# Mutating a nanobody against a cold shock domain-containing protein

The target was the cold shock domain-containing protein of Rhodococcus rhodochrous.

Target sequence, possibly a single domain: MTSRGVVRFWRREDGWGAIDCVQTPGGCWVHFSEVEIDGFRALDPGQEVDFEWQKPTGRVEGFAFMATQVRPVRAEHDR

Starting nanobody, numbered sequentially along the chain: DVQLQASGGGSVQAGGSLRLSCVASQNLSSSWLMGWYRQVPGSQRERVALINDGGTLYAGSVEGRFTISRDNAKNSIYLQMNNLKPEDSAVYYCRASRRREYWGQGTQVTVSS

Computed backbone of the complex, before any changes:
């Protein structure tokens, strides 16, 4: 159920961006409230993430897919 | 549309404190990105503080002196400004964003030495 994608862009002043993923053609909109990190919730362009998504009937900023439960892909112990 | 009303500005001596308030015309959930910005005439508007549901972000020039907070029950955000300096003098604007951005009209802060 979890998809993996790469952050296309992040609008820090607006608190949203888009994820590129083959399962969400055209891009997947992501709001900071769905970003599961400690501290100020934001992503960075090029960041790899695991996420869920929905395809509601409406669009947000021209995107047809909406991300949920977005988690950065991180090496916890890379040694 | 959301209307934002900023208040609490005024004149204060250096080293003093002020508390700015920003009230929204409708209920804003914690999913809104909110913040304070400031501008002096002839300069670009600069980010002062942001708050989202995970935490806060501050400009380096105000960190440790200013505190942004949110009261969702009152549809409000605040900026507690301590240890004010003359360079903090500006018009302060609150901003709220979710799908669109909304700006307050601003409140003047004047810090005299």
């Amino acid at each position: 159920m979890t998809s993996r994608g790469v952050v296309r862009f992040w609008r820090r002043e607006d608190g949203w961006g888009a994820i590129d993923c083959v399962q969400t053609p055209g891009g997947c909109w992501v709001h900071f409230s769905e970003v599961e990190i400690d501290g100020f919730r934001a992503l960075d362009p090029g960041q790899e993430v695991d996420f869920e998504w929905q395809k509601p009937t409406g669009r947000v900023e021209g995107f047809a897919f909406m991300a949920t439960q977005v988690r950065p892909v991180r090496a916890e112990h890379d040694r | 549309d959301v209307q934002l009303q900023a208040s609490g500005g005024g004149s204060v001596q250096a080293g003093g404190s002020l508390r700015l308030s920003c009230v929204a015309s409708q209920n804003l959930s914690s999913s809104w990105l909110m913040g304070w910005y400031r501008q002096v005439p002839g300069s670009q508007r600069e980010r002062v503080a942001l708050i989202n549901d995970g935490g806060t972000l501050y400009a380096g020039s105000v960190e440790g002196r200013f505190t942004i907070s949110r009261d969702n029950a009152k549809n409000s955000i605040y900026l507690q400004m301590n240890n004010l300096k003359p360079e903090d003098s500006a018009v302060y604007y609150c901003r709220a964003s979710r799908r669109r951005e909304y700006w307050g009209q601003g409140t003047q802060v004047t810090v005299s030495s």

All structures and outcomes here were computed, and none was measured.

Round 1. On this prediction, L57S with R98L made binding stronger, and the pair became the running best. The starting nanobody had no reliable placement on the target, but now Ser57 in its CDR2 loop rested against target Phe40. Leu98 in CDR3 made no lasting contact, although the two mutations were not tested separately.

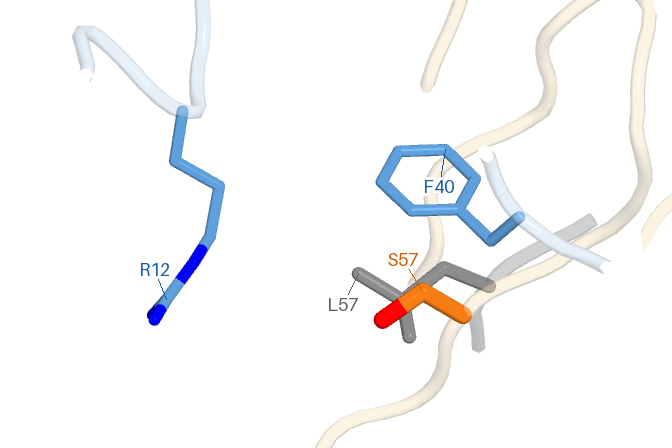
L57S beside target Arg12 and Phe40, with the old side chain gray, the new one orange and target residues blue. Throughout, dashed lines are the polar contacts of just the one model drawn; the text follows the consensus of the predictions, so the two can differ.

Round 2. The binder was altered by S97K, and its predicted grip tightened. In CDR3, Ser97 had only grazed target Glu13 and Asp14, whereas lysine packed against Asp14. A positive side chain plausibly suited this acidic patch, even though binder Arg95 stopped packing against Glu13. The mutation was carried forward.

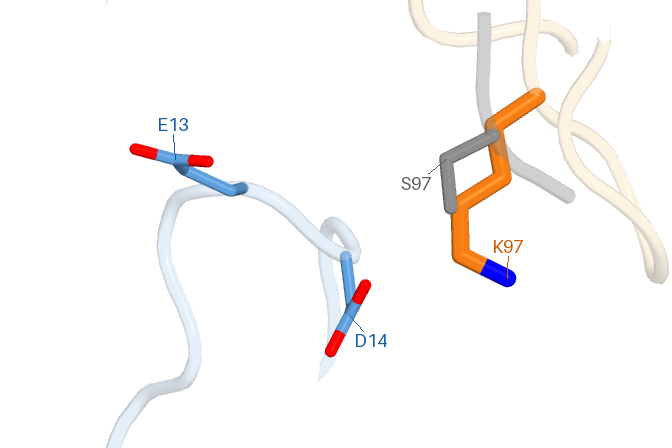
S97K beside target Glu13 and Asp14.

Round 3. With N52D, predicted binding deteriorated sharply relative to the running best. Asn52 in CDR2 had lain against target Phe32, Phe40 and Arg41 and hydrogen-bonded to the Arg41 backbone. The variant could not be placed with confidence, perhaps because aspartate lacks the amide's hydrogen-bond donor and brings a charge next to two aromatic rings.

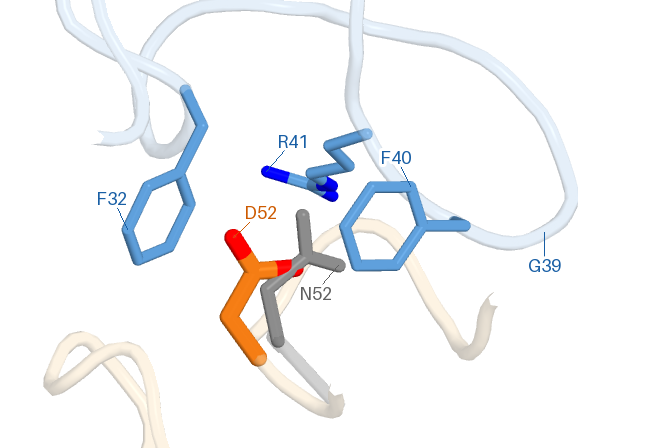
N52D laid onto the earlier pose, with target Phe32, Phe40 and Arg41.

Round 4. S31N left predicted binding about the same and was not kept. Ser31 in CDR1 had brushed target His31 and Phe32, and asparagine added only a light touch on Ser33. Exchanging small polar residues at the rim apparently mattered little.

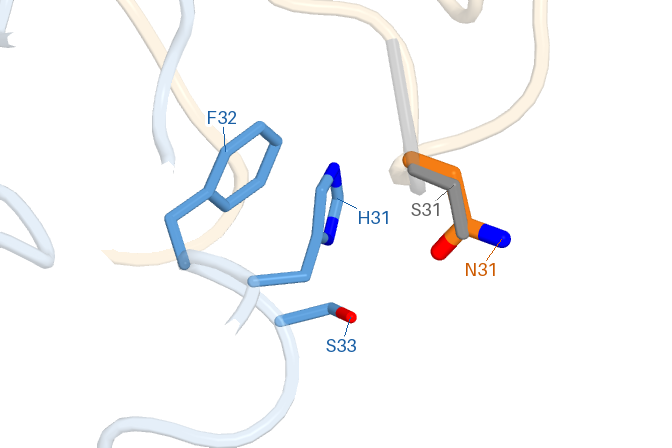
S31N near target His31, Phe32 and Ser33.

Round 5. The binder received G54Y, and its modelled grip loosened greatly. Gly54 in CDR2 had skimmed target Gly39, Phe40 and Arg41. Tyrosine packed against target Phe32 and Arg41, but binder Asn52 lost both its hydrogen bond and its packing with Arg41, and binder Asp53 came off Phe32. The ring seemed to gain contacts by displacing more valuable ones.

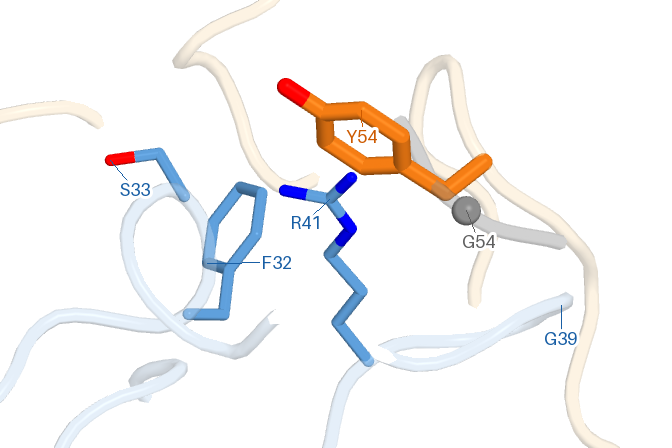
G54Y among target Phe32, Ser33, Gly39 and Arg41.

Round 6. With G54D and S57L, computed binding deteriorated. Binder Asp54 found no steady partner, and neighbouring Asp53 no longer packed against target Phe32 or Arg41. Binder Leu57 still met target Phe40 but lacked the hydrogen bond that serine made to target Arg12 in the running best. Either loss could have contributed.

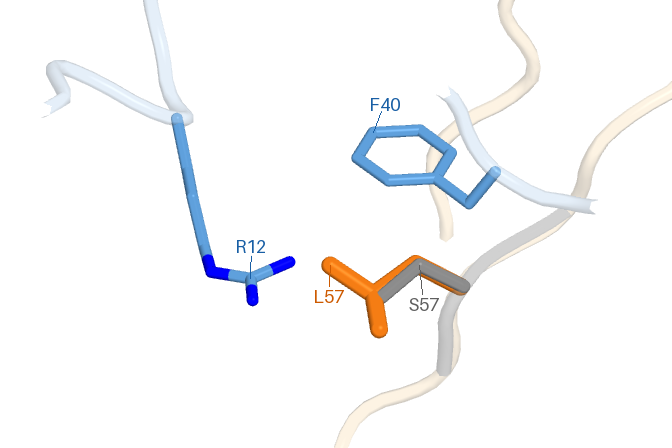
S57L beside target Arg12 and Phe40.

Round 7. On this prediction, N52D with K97S made binding much weaker. The pair removed the amide that engaged target Arg41 and the lysine that lay against target Asp14, and no dependable pose remained. This agreed with the separate comparisons in rounds 2 and 3.

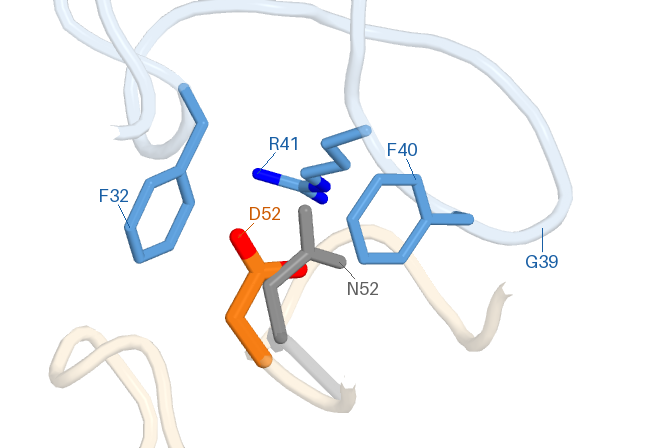
N52D superimposed on the earlier pose, near target Phe32, Gly39, Phe40 and Arg41.

Round 8. The binder was altered by N52F, and its expected hold became far looser, with no convincing placement. Phenylalanine might seem a natural partner for target Phe32 and Phe40, but it was probably too bulky for the space asparagine had filled, and its ring could not hydrogen-bond to the Arg41 backbone.

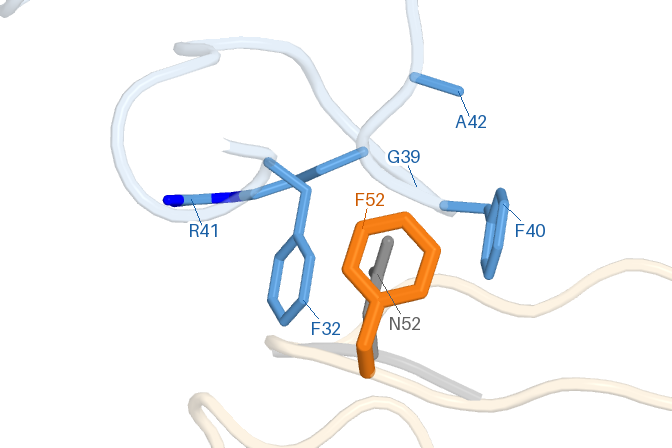
N52F laid onto the earlier pose, with target Phe32, Phe40, Arg41 and Ala42.

Round 9. For D53E with G55S, predicted binding fell far below the running best. Binder Asp53 had packed against target Phe32 and Arg41 and formed a salt bridge with the latter, while binder Gly55 had grazed target Gly39 and Phe40. Although glutamate preserved the charge, the variant had no reliable pose, and this round could not apportion the loss.

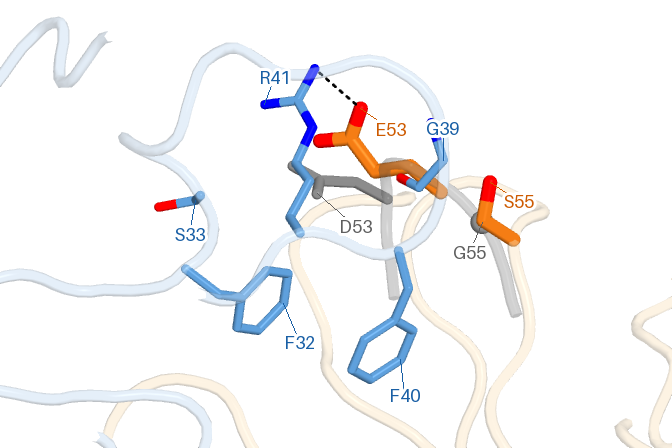
D53E and G55S near target Phe32, Gly39, Phe40 and Arg41.

Round 10. N52Y was predicted to make binding much weaker. Asparagine's contacts with target Phe32, Phe40 and Arg41 again gave way to an uncertain placement. Adding a hydroxyl did not rescue the ring, which suggested that the position needed a small, neutral hydrogen-bonding group.

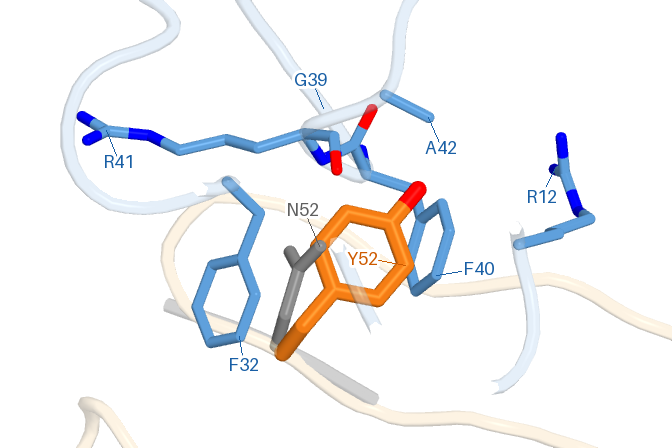
N52Y overlaid on the earlier pose, with target Arg12, Phe32, Phe40 and Arg41.

Round 11. The binder received R95S, and its computed grip loosened. Arg95 in CDR3 had hydrogen-bonded to the backbone of target Glu13 and formed a salt bridge with Asp14, while serine held neither. Binder Lys97 took over both interactions but gave up its packing on Asp14, and binder Glu101 ended up near that same negative residue. The compensation appeared incomplete.

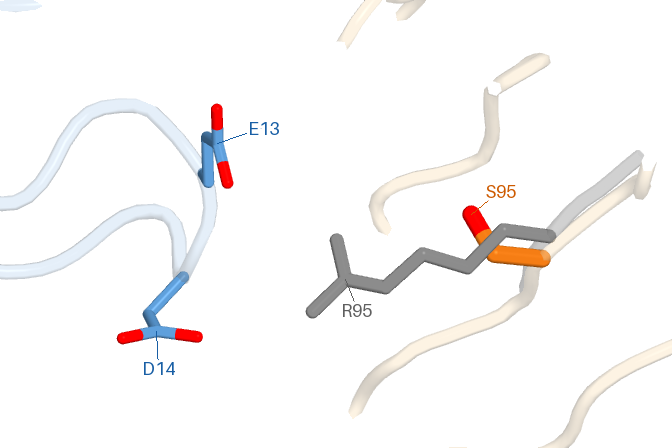
R95S beside target Glu13 and Asp14.

Round 12. With L33M and G54S, modelled binding deteriorated steeply. Leu33 in CDR1 had packed against target Glu13, Asp14, Phe32 and Phe40, and methionine kept all but Glu13. Binder Ser54 gained a hydrogen bond to the backbone of target Gly39. These modest changes did not explain so large a drop.

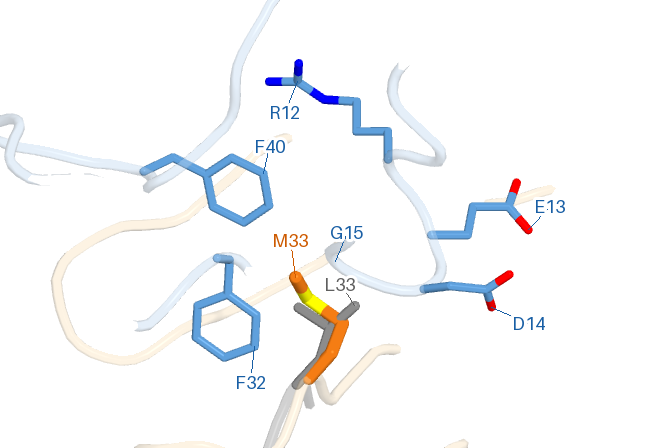
L33M among target Glu13, Asp14, Phe32 and Phe40.

Round 13. On this prediction, L33R with S57M made binding far weaker, leaving no trustworthy pose. Arginine might have suited target Glu13 and Asp14, but it replaced a leucine that also met two phenylalanines. Methionine, meanwhile, lacked the hydroxyl that had bonded to target Arg12. Either mismatch could have been responsible.

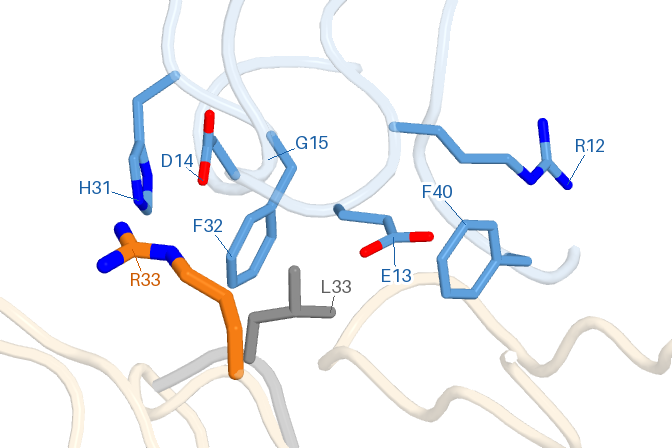
L33R laid onto the earlier pose, with target Glu13, Asp14, Phe32 and Phe40.

Round 14. The binder was altered by G55S, and its predicted hold slackened greatly. Binder Gly55 had only brushed target Gly39 and Phe40, so lost contacts hardly explained why the variant could not be placed. Glycine may have allowed a backbone turn that serine disfavored. This mutation alone could have accounted for round 9.

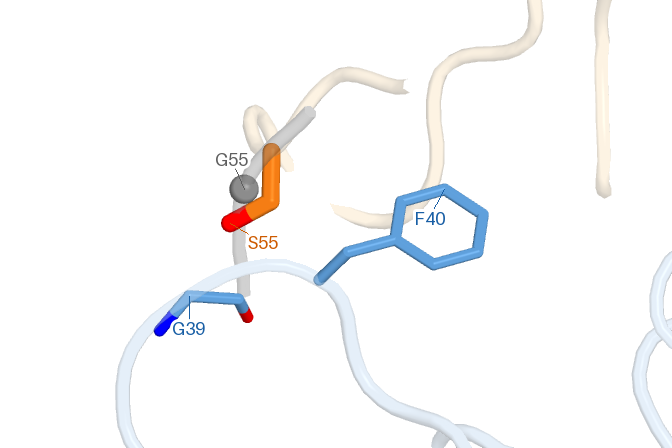
G55S beside target Gly39 and Phe40.

Round 15. For W32L with L50G, expected binding dropped far below the running best, and the pose became uncertain. Leu50 in CDR2 had packed against target Arg12 and Phe40, so glycine probably left a gap. Binder Trp32 had scarcely met target Phe32, though it might have supported the CDR1 loop.

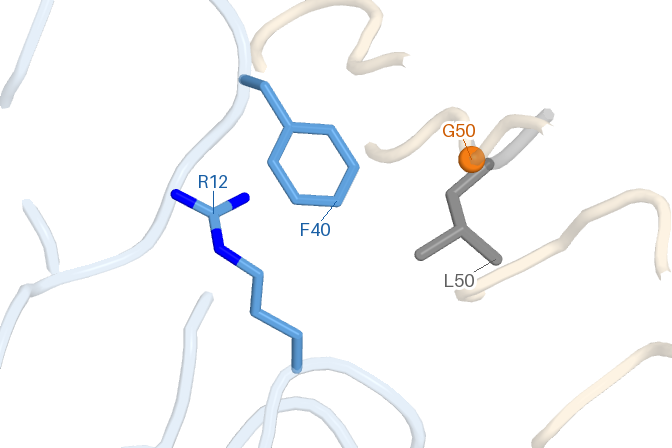
L50G beside target Arg12 and Phe40.

Round 16. D53S with G55S was computed to make binding much weaker, without a dependable placement. Serine at binder position 53 removed the charge that had paired with target Arg41. Because G55S was so damaging alone, however, the value of that salt bridge remained unresolved.

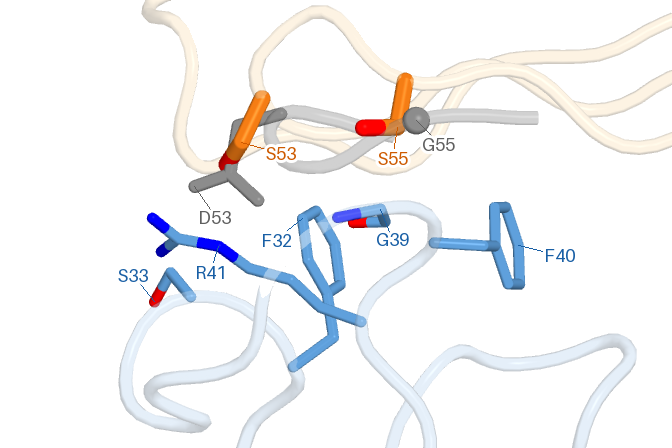
D53S and G55S near target Phe32, Gly39, Phe40 and Arg41.

Round 17. The binder received S31G and G54T, and its modelled grip loosened severely. Both original residues had touched the target only lightly, yet no credible pose remained. A branched threonine could have strained CDR2 beside target Gly39, Phe40 and Arg41, although an effect of S31G could not be excluded.

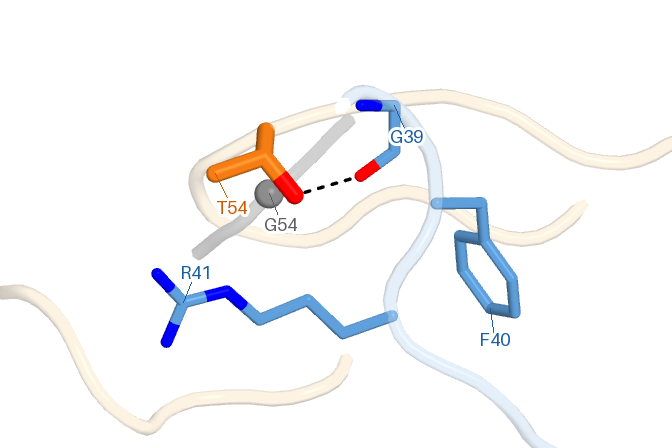
G54T beside target Gly39, Phe40 and Arg41.

Round 18. With S31D and T56S, predicted binding improved, and both mutations joined the running best. Binder Asp31 brushed target Ser33 as well as His31 and Phe32, while binder Ser56 grazed target Phe40 as threonine had. These faint contacts did not explain the gain or show which mutation supplied it.

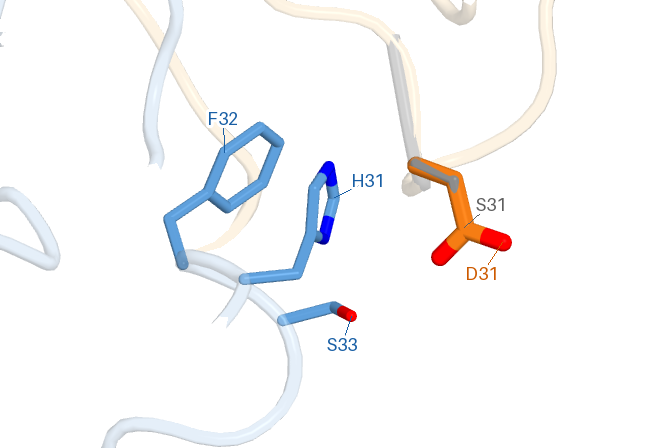
S31D near target His31, Phe32 and Ser33.

Round 19. On this prediction, L33I with G54Y made binding much weaker. Binder Ile33 kept target Glu13 and Asp14 but traded Phe40 for Gly15 and Phe32, and binder Tyr54 lay against target Phe32, Ser33 and Arg41. Binder Asp31 and Arg95 gained packing on target His31 and Glu13, respectively. Yet binder Asn52 and Asp53 suffered the same losses as in round 5, including the hydrogen bond to target Arg41, which probably outweighed the additions.

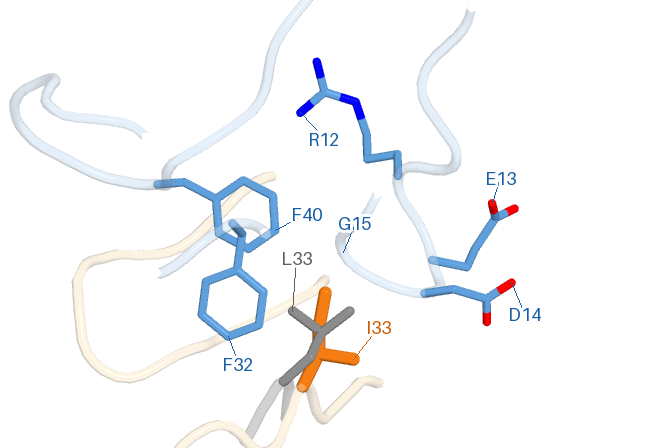
L33I among target Glu13, Asp14, Gly15, Phe32 and Phe40.

The best design overall came from round 18 and carried S31D, T56S, L57S, S97K and R98L. Its predicted binding was far better than that of the starting nanobody, and its interface was modelled with moderate confidence.

Final sequence: DVQLQASGGGSVQAGGSLRLSCVASQNLSSDWLMGWYRQVPGSQRERVALINDGGSSYAGSVEGRFTISRDNAKNSIYLQMNNLKPEDSAVYYCRAKLRREYWGQGTQVTVSS

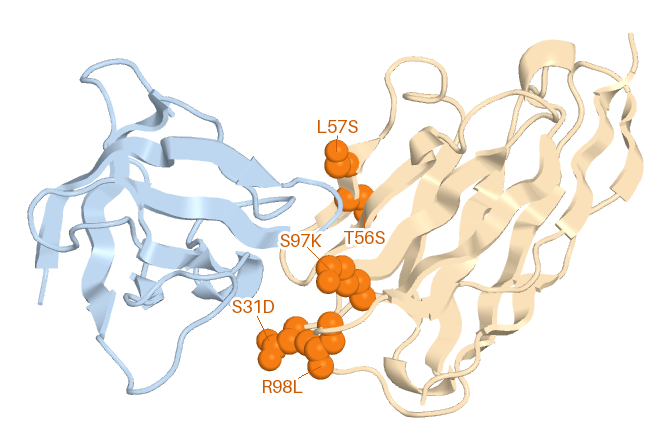
The final complex, with the target pale blue, the binder pale orange and side chains that differ from the start as orange spheres.

Around target Phe32, Phe40 and Arg41, the predictions favored a compact CDR2. The clearest preferences were binder Asn52, a small neutral amide bonded to the target backbone, and glycines at 54 and 55. The best design also used hydrophobic Leu50 against target Arg12 and Phe40, acidic Asp53 opposite target Arg41, and the Ser57 hydroxyl beside target Arg12, although none of these was mutated alone.

At target Glu13 and Asp14, the predictions favored long, positive side chains, with binder Arg95 and Lys97 each preferred to serine. Framework Tyr37 and Arg47 packed against Glu13, the arginine adding a salt bridge despite lying near positive target Arg12, but neither was varied. Binder Leu33 spanned the acidic and aromatic patches, and every pair of mutations that replaced it fared much worse. The predictions argued against an acid or aromatic ring at binder position 52, side chains at 54 or 55, and extra packing gained at the expense of the backbone hydrogen bond. They left more room for small polar or acidic replacements at the rim, as at binder positions 31 and 56.